Client: My target is a bacterial N,N'-diacetyllegionaminic acid synthase: MGSNRKINGIKPRGSSMTCFIIAEAGVNHNGDLQLAKELVYAAKESGADAVKFQTFKADTLVNKTVEKAEYQKNNAPESSTQYEMLKALELSEEDHYLLSELANSLGIEFMSTGFDEQSIDFLISLGVKRLKIPSGEITNVPYLQHCASKKLPLIISTGMCDLQEVRVAIDTVKPYYGNSLSDYLVLLHCTSNYPASYQDVNLKAMQTLADEFQLPVGYSDHTLGILVPTLAVGMGACVIEKHFTMDKSLPGPDHLASMDPEEMKNLVQSIRDAETVLGSGEKKPSDNELPIRALVRRSITLRRDLVKGAQISKEDLILLRPGTGIAPSEISNIVGSRLSMNLSAGTTLLWEHIEA

My starting minibinder is: MFFKRLEEGIGEEPNFFPNIYKIFPEFKDLQKRAYKVLASLPPEEAPKKYRELQRELYSKILSPEELEGFEGLFDLVQAMHF

Structure prediction before any mutation:
Amino acid sequence: MGSNRKINGIKPRGSSMTCFIIAEAGVNHNGDLQLAKELVYAAKESGADAVKFQTFKADTLVNKTVEKAEYQKNNAPESSTQYEMLKALELSEEDHYLLSELANSLGIEFMSTGFDEQSIDFLISLGVKRLKIPSGEITNVPYLQHCASKKLPLIISTGMCDLQEVRVAIDTVKPYYGNSLSDYLVLLHCTSNYPASYQDVNLKAMQTLADEFQLPVGYSDHTLGILVPTLAVGMGACVIEKHFTMDKSLPGPDHLASMDPEEMKNLVQSIRDAETVLGSGEKKPSDNELPIRALVRRSITLRRDLVKGAQISKEDLILLRPGTGIAPSEISNIVGSRLSMNLSAGTTLLWEHIEA
Amino acid sequence: MFFKRLEEGIGEEPNFFPNIYKIFPEFKDLQKRAYKVLASLPPEEAPKKYRELQRELYSKILSPEELEGFEGLFDLVQAMHF
């Protein structure tokens, strides 16, 4: 393929498209830098192409005024508890530098989802190669414009959306990329339940997004197991995002439903095997099939002895394996022809046996 | 109750997630059991049970009010993943 072909700014690996696999650590670092570093190592070891975190400030993510009023009204501590737990899940700017440097040294891409304009600006200063736009921000037009103004590859999740909402988001970012939009933008189908049931997945919607918008598509998986993301690759996903933890037994909102390192490694292997199985799509025999093809096809064969110059009748012929001689499709060209030499019954006819 | 115990004896800087094991050493085993329950369910049942299993586990260490705060966190983090 052409040397300049890119999808989401990614040069295809080898001669075929390989799926870009994002190990979504999310908040599974539990606010612990050492655990975050372990997640980076494990993501690299699993064979993922990127490890992704989330960049937010608790103060700017939730409306503290509404929560505080409800807390005081109900005499309940849940808003204070929620805020304190969320605050505990922030990564500092220094943490980001350390994790990004670690990822770079290991040869895995560092990614993070920024949830406001300031977080996006910070991620740009960190040197990220692309921006992930979460489903919850897809109607946030100022935020989308801010992200698109950076002119980086974009991955937009479309959970909870209908086609018109996706179209609005695409139309919002398109002016910044112009005719190159399909080189930069990937849409992710996702189901905004975690974990998601199989009946809610609707993988055909991913194909609908591709057909409607003529953009590369991927899948953000919230199901348990490897079946659905592997199937998504078979249906044309070029990006897979999957939640990841070091240990499912850790405390926190995500660990129980996330993959551990062994499961992530198995998912990556399943995706790479799927890519191999999909192949080039060229309909031709494999090299391994060619010997069998010769053995099982038939040749025009003499049924009885015939002498040089004899005119061949249909009754003189039989179609027998192997397929080393004149193919049966030539039979009308053989009947009525004359032999160039004496041949015995059972002889596989070759063109040299036929008088010109 | 959990935050009170955290303030009273675990460290100078309260950090909910790393310190849960000091207050509730059985947590890891209970979460492993919750995972086994989840993994044994049909795909249609597992999502419905996930929230129940999480709520059940955290109710052993959080007051009712703290548990509602945790449920709010769960909703926010879930939304951040999408």

Where does it sit?

Consultant: Across the target's loops around Y194 and from D247 to A257, the helix carrying M85, and a recess near S135 and H222. All structures and binding effects here are computed, not measured. Each design mutates the best binder so far, called the reference.

Client: Can I order P to R at position 43 and V to L at position 77 without losing binding?

Consultant: Yes, predicted binding holds steady, so the reference stays. In helix 4, R43 keeps proline's contact with target Y198 and adds a hydrogen bond to target L224's backbone. In helix 5, L77 covers target V27 and P253 as valine does.

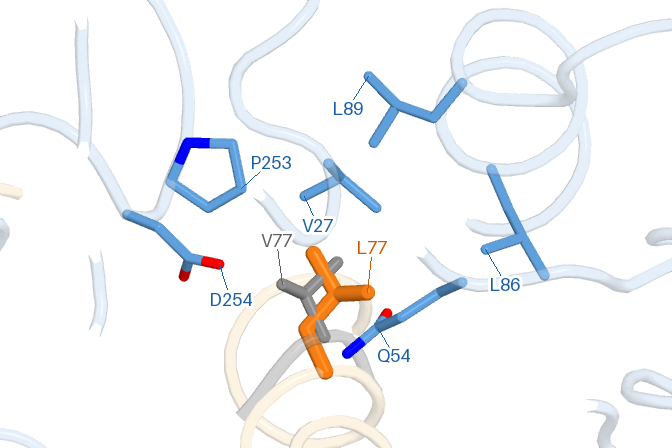
V to L at position 77 near target V27 and P253, with the old side chain gray, the new orange and the target blue. Here and below, any dashes link polar atoms that lie close in one sampled model; only those that persist from model to model count as bonds in the text.

Client: Is binding better after Q to M at position 54, G to A at position 72 and H to R at position 81?

Consultant: Not better; it's predicted to be about unchanged. M54 adds target P253, A72 engages target Q82, and R81, in the tail, turns histidine's hydrogen bond with target D254 into a salt bridge. Contacts lost elsewhere may offset these.

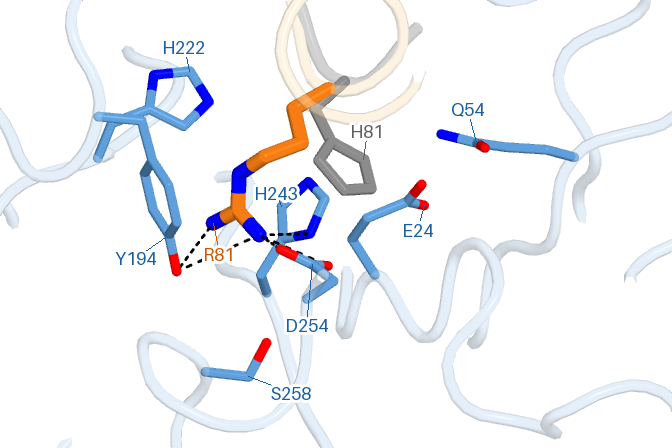
H to R at position 81 near target Y194, H243 and D254.

Client: Would E to W at position 65 bind less well than the reference?

Consultant: No, about as well in the prediction. This helix 5 residue trades target P77 for N74, suggesting a tolerant edge position.

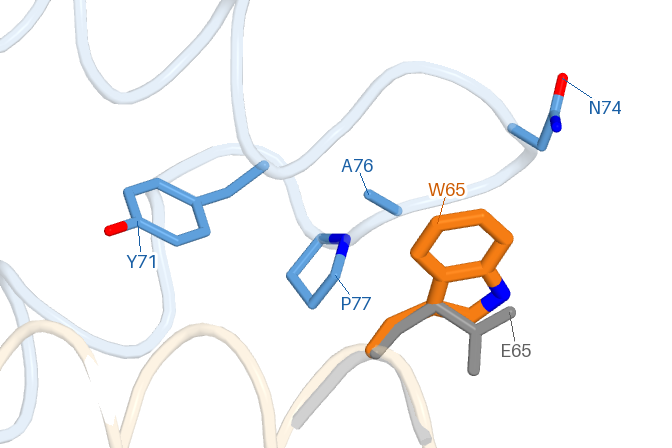
E to W at position 65 near target N74 and P77.

Client: Can I safely order L to M at position 38, E to H at position 44 and F to T at position 82?

Consultant: Yes, binding should hold steady in the model. M38 shifts from target L224 to L256, and position 44 still only grazes target S197. The terminal T82 gives up phenylalanine's contact with target Y194 but hydrogen-bonds to target S135 and K132.

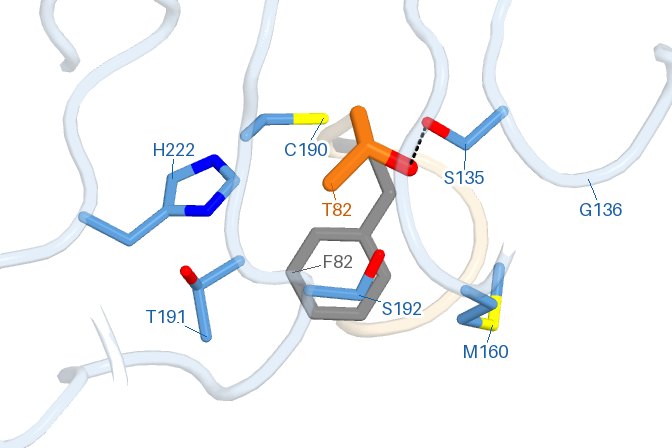
F to T at position 82 near target S135, C190 and H222.

Client: Is binding better after F to Y at position 17, or not?

Consultant: Better, by prediction, and this becomes the reference. The helix 2 ring still lies against target N30, M85, A88 and L89, though no longer P253. Its added hydroxyl hydrogen-bonds to target M85's backbone, the likely source of the gain.

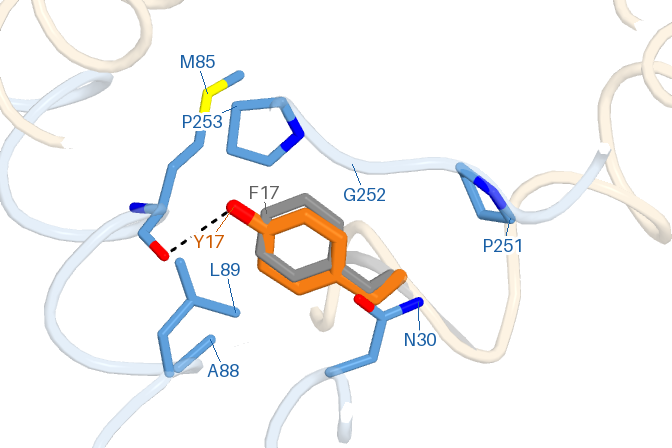
F to Y at position 17 near target N30, M85 and L89.

Client: Would Q to N at position 54, E to K at position 66 and L to F at position 73 bind less well?

Consultant: Yes, far less well: the prediction finds no reliable bound arrangement. In the reference, these positions touch target L256, T81 and the M85/L86 pair, respectively. Phenylalanine may crowd leucine's spot, but no mutation is isolated.

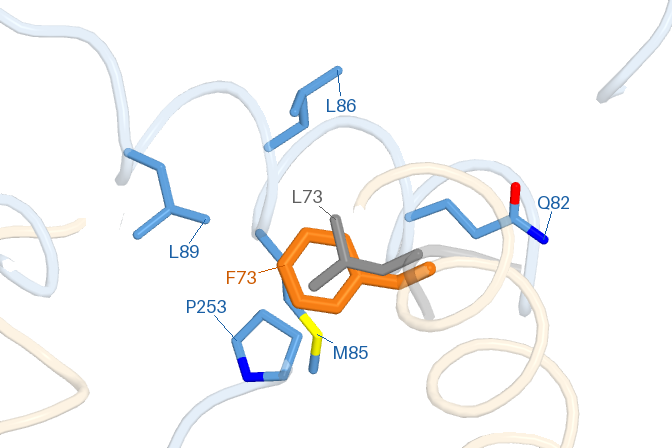
L to F at position 73 near target M85, L86 and L89.

Client: Can I order Y to R at position 17 and E to S at position 65 without worry?

Consultant: No, predicted binding drops. R17 holds no lasting contact, forfeiting tyrosine's packing and hydrogen bond, while position 65 only brushes the target either way. I suspect the charged arginine suits that largely hydrophobic patch poorly.

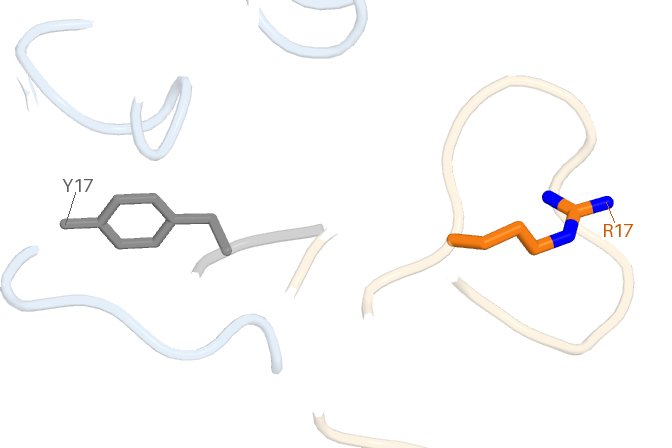
Y to R at position 17, with the old binder laid onto the new pose and no target residue close enough to draw.

Client: Does F to G at position 82 improve binding?

Consultant: No, it's predicted to stay about level, so Y17 remains the only mutation kept. The ring's contacts with target M160, Y194 and H222 vanish, but glycine's backbone hydrogen-bonds to target K132 and S157. The ring seems dispensable.

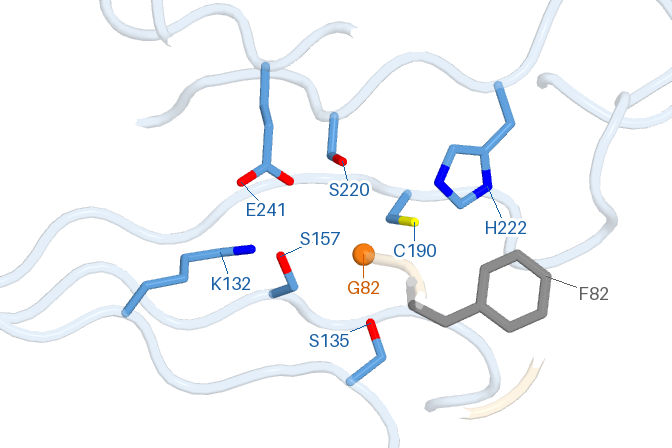
F to G at position 82 near target K132, S135 and S157.

Client: Would I to Q at position 20, E to D at position 44 and G to A at position 69 bind less well?

Consultant: Yes, less well in the model. Q20 puts a polar group where isoleucine meets target P251, D44 stays marginal, and A69 now presses on target T81 and M85. Binder Y17 loses its hydrogen bond and binder K28 its salt bridge, perhaps reflecting a shifted fit.

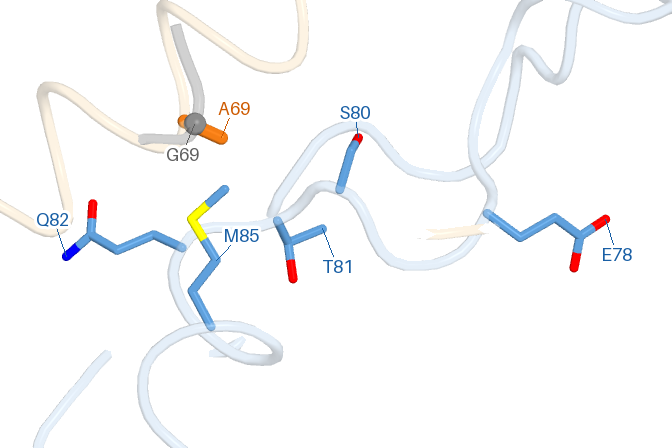
G to A at position 69 near target T81 and M85.

Client: Can I order E to R at position 68 without losing binding?

Consultant: Yes, expect it to hold steady, with the reference unchanged. Glutamate in helix 5 touches target E78, whereas arginine settles on nothing, despite the opposite charge.

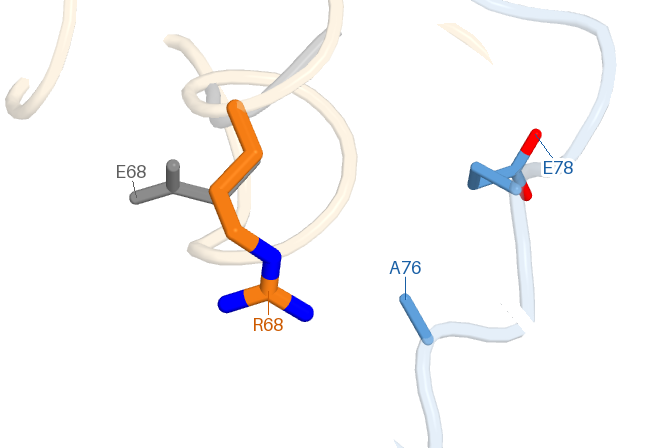
E to R at position 68 near target A76 and E78.

Client: Is binding better after F to M at position 16, Q to H at position 31 and Y to G at position 58?

Consultant: No, it's predicted to be far worse, with no dependable pose. The originals contact target M85, the S249/L256 pair and G252's backbone, respectively. Glycine removes a hydrogen-bonding ring and may loosen helix 4, but any of these mutations could contribute.

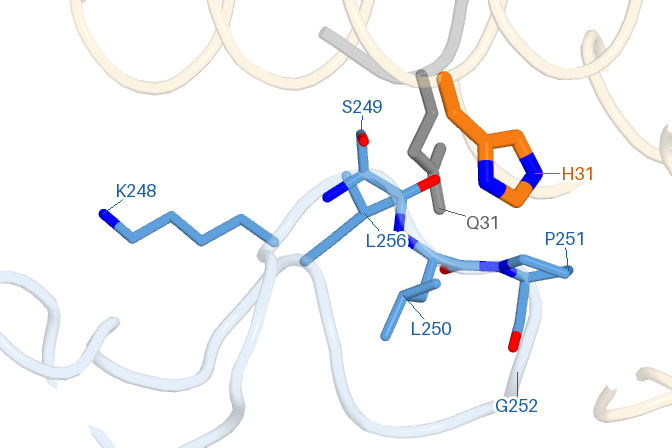
Q to H at position 31 near target S249 and L256.

Client: Would F to N at position 70 bind less well?

Consultant: Yes, far less well by prediction; no convincing complex forms. F70 rests on target M85 from helix 5. Small, polar asparagine probably can't replace that hydrophobic bulk, which may also support the binder's fold.

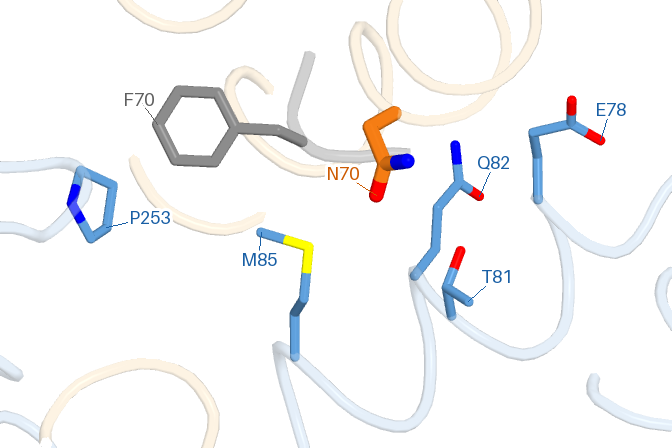
F to N at position 70 near target M85 and P253.

Client: Can I safely order K to P at position 28?

Consultant: No, modelled binding drops. Lysine forms a salt bridge with target D247 and lies against S249; proline merely skims S249. It may also distort helix 3.

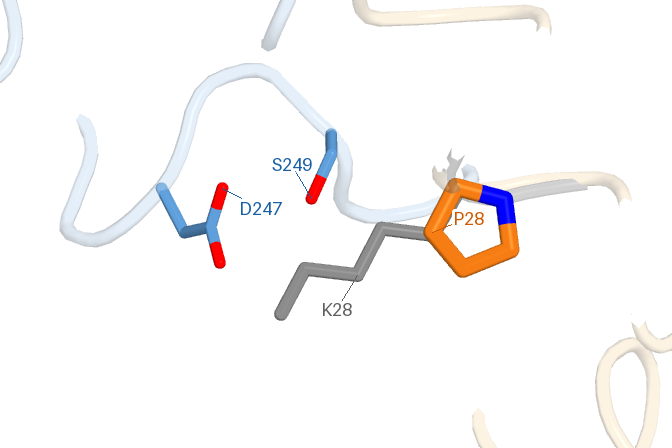
K to P at position 28 near target D247 and S249.

Client: Is binding better after E to N at position 66 and M to S at position 80?

Consultant: No, it's predicted to be worse. N66 adds a hydrogen bond to target T81, but S80 replaces methionine's packing against target Q54, F56, L61 and F115 with just a backbone hydrogen bond. Emptying that greasy pocket is the likelier cost.

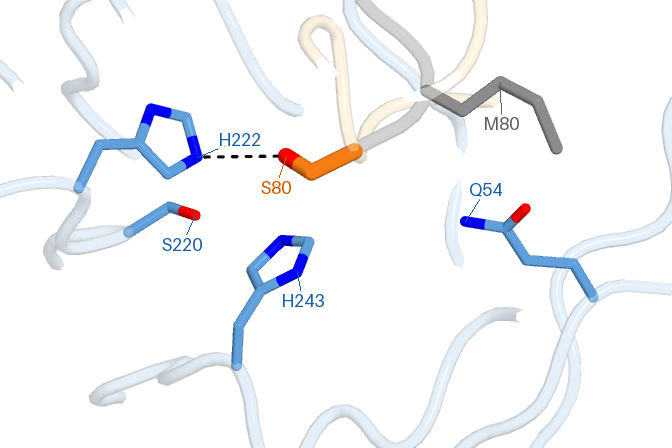
M to S at position 80 near target Q54 and H243, with the old binder laid onto the new pose.

Client: Would A to Q at position 46 bind less well than the reference?

Consultant: No, it's predicted to bind better and becomes the reference. From helix 4, alanine hardly reaches target P195 and L224. The longer glutamine settles against L224, plausibly filling a gap.

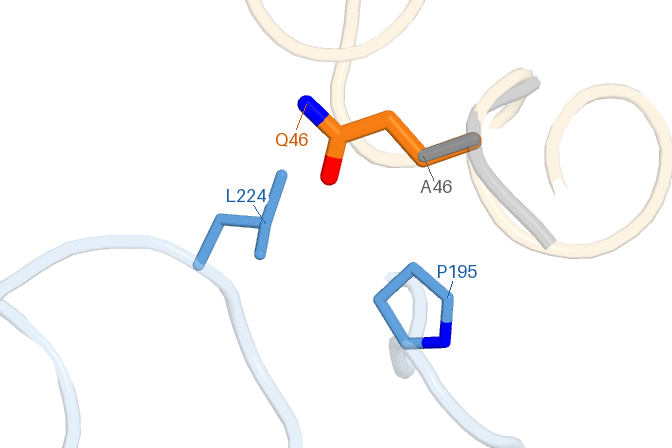
A to Q at position 46 near target P195 and L224.

Client: Can I order E to R at position 68 together with F to G at position 82?

Consultant: Yes, predicted binding improves, and both carry forward. Position 68 has no stable contact before or after. G82 again trades ring packing for backbone bonding to target K132 and S157, while binder H81 gains target H222. Each mutation alone is neutral on the earlier reference, and the contacts don't clearly explain the difference.

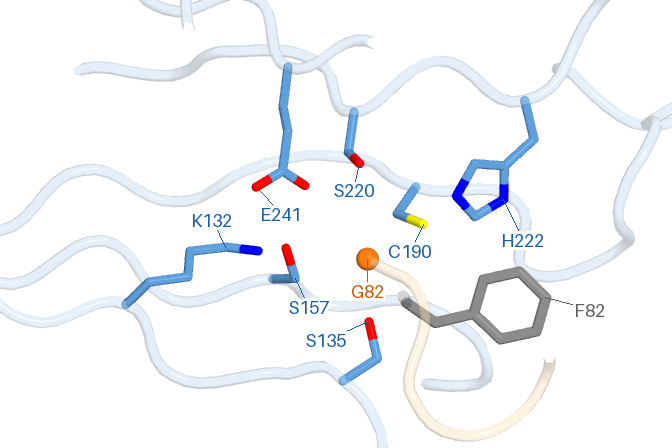
F to G at position 82 near target K132, S157 and H222.

Client: Is binding better after Y to L at position 21, F to Y at position 70 and F to M at position 74?

Consultant: Better, yes, in the prediction, and all are kept. L21 retains the contact with target P251, while M74 largely withdraws from target P253. Y70 stays on target M85 and adds a hydrogen bond to target G252's backbone, a plausible but unisolated contributor.

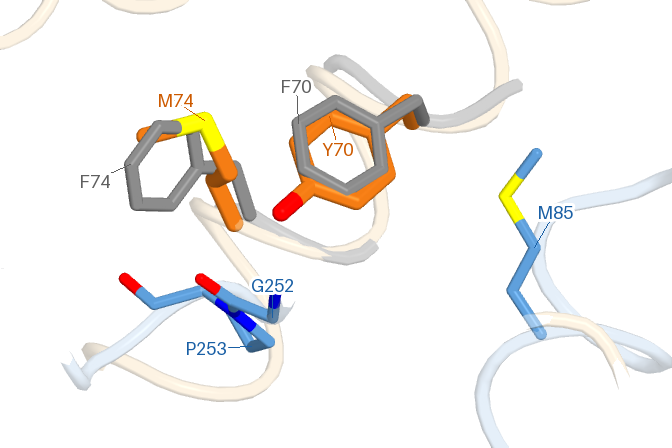
F to Y at position 70 and F to M at position 74 near target M85, G252 and P253.

Client: Which design is best overall?

Consultant: That last one, with a confidently modelled interface and far better predicted binding than the start: MFFKRLEEGIGEEPNFYPNILKIFPEFKDLQKRAYKVLASLPPEEQPKKYRELQRELYSKILSPEELRGYEGLMDLVQAMHG

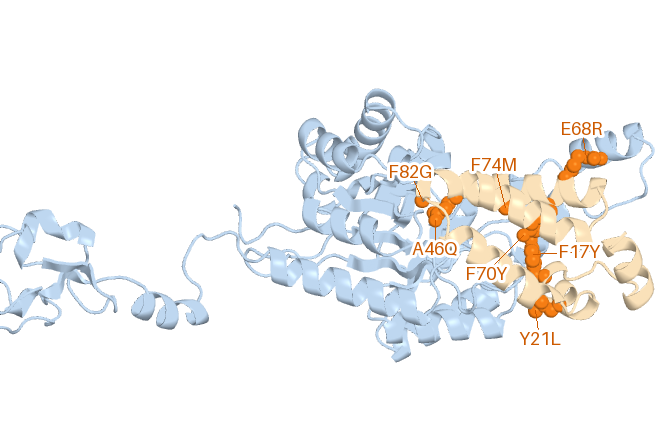
The final complex, with the target pale blue, the binder pale orange and side chains that differ from the start as orange spheres.

Client: So what does this target want?

Consultant: The predictions favor aromatic rings at binder positions 17 and 70, against target M85, with tyrosine hydroxyls reaching the target's backbone. They favor K28 opposite target D247 and glutamine's reach at 46 toward target L224.

Less certainly, since the evidence comes from combined mutations, they favor keeping methionine at 80 in its hydrophobic pocket, nonpolar F16, I20 and L73, and Q31 and Y58 along the target's P251 loop. Binder positions 65 and 68 tolerate change, and 82 seems to need only its backbone.

Avoid a small polar residue at 70, proline at 28, and probably arginine at 17 or serine at 80.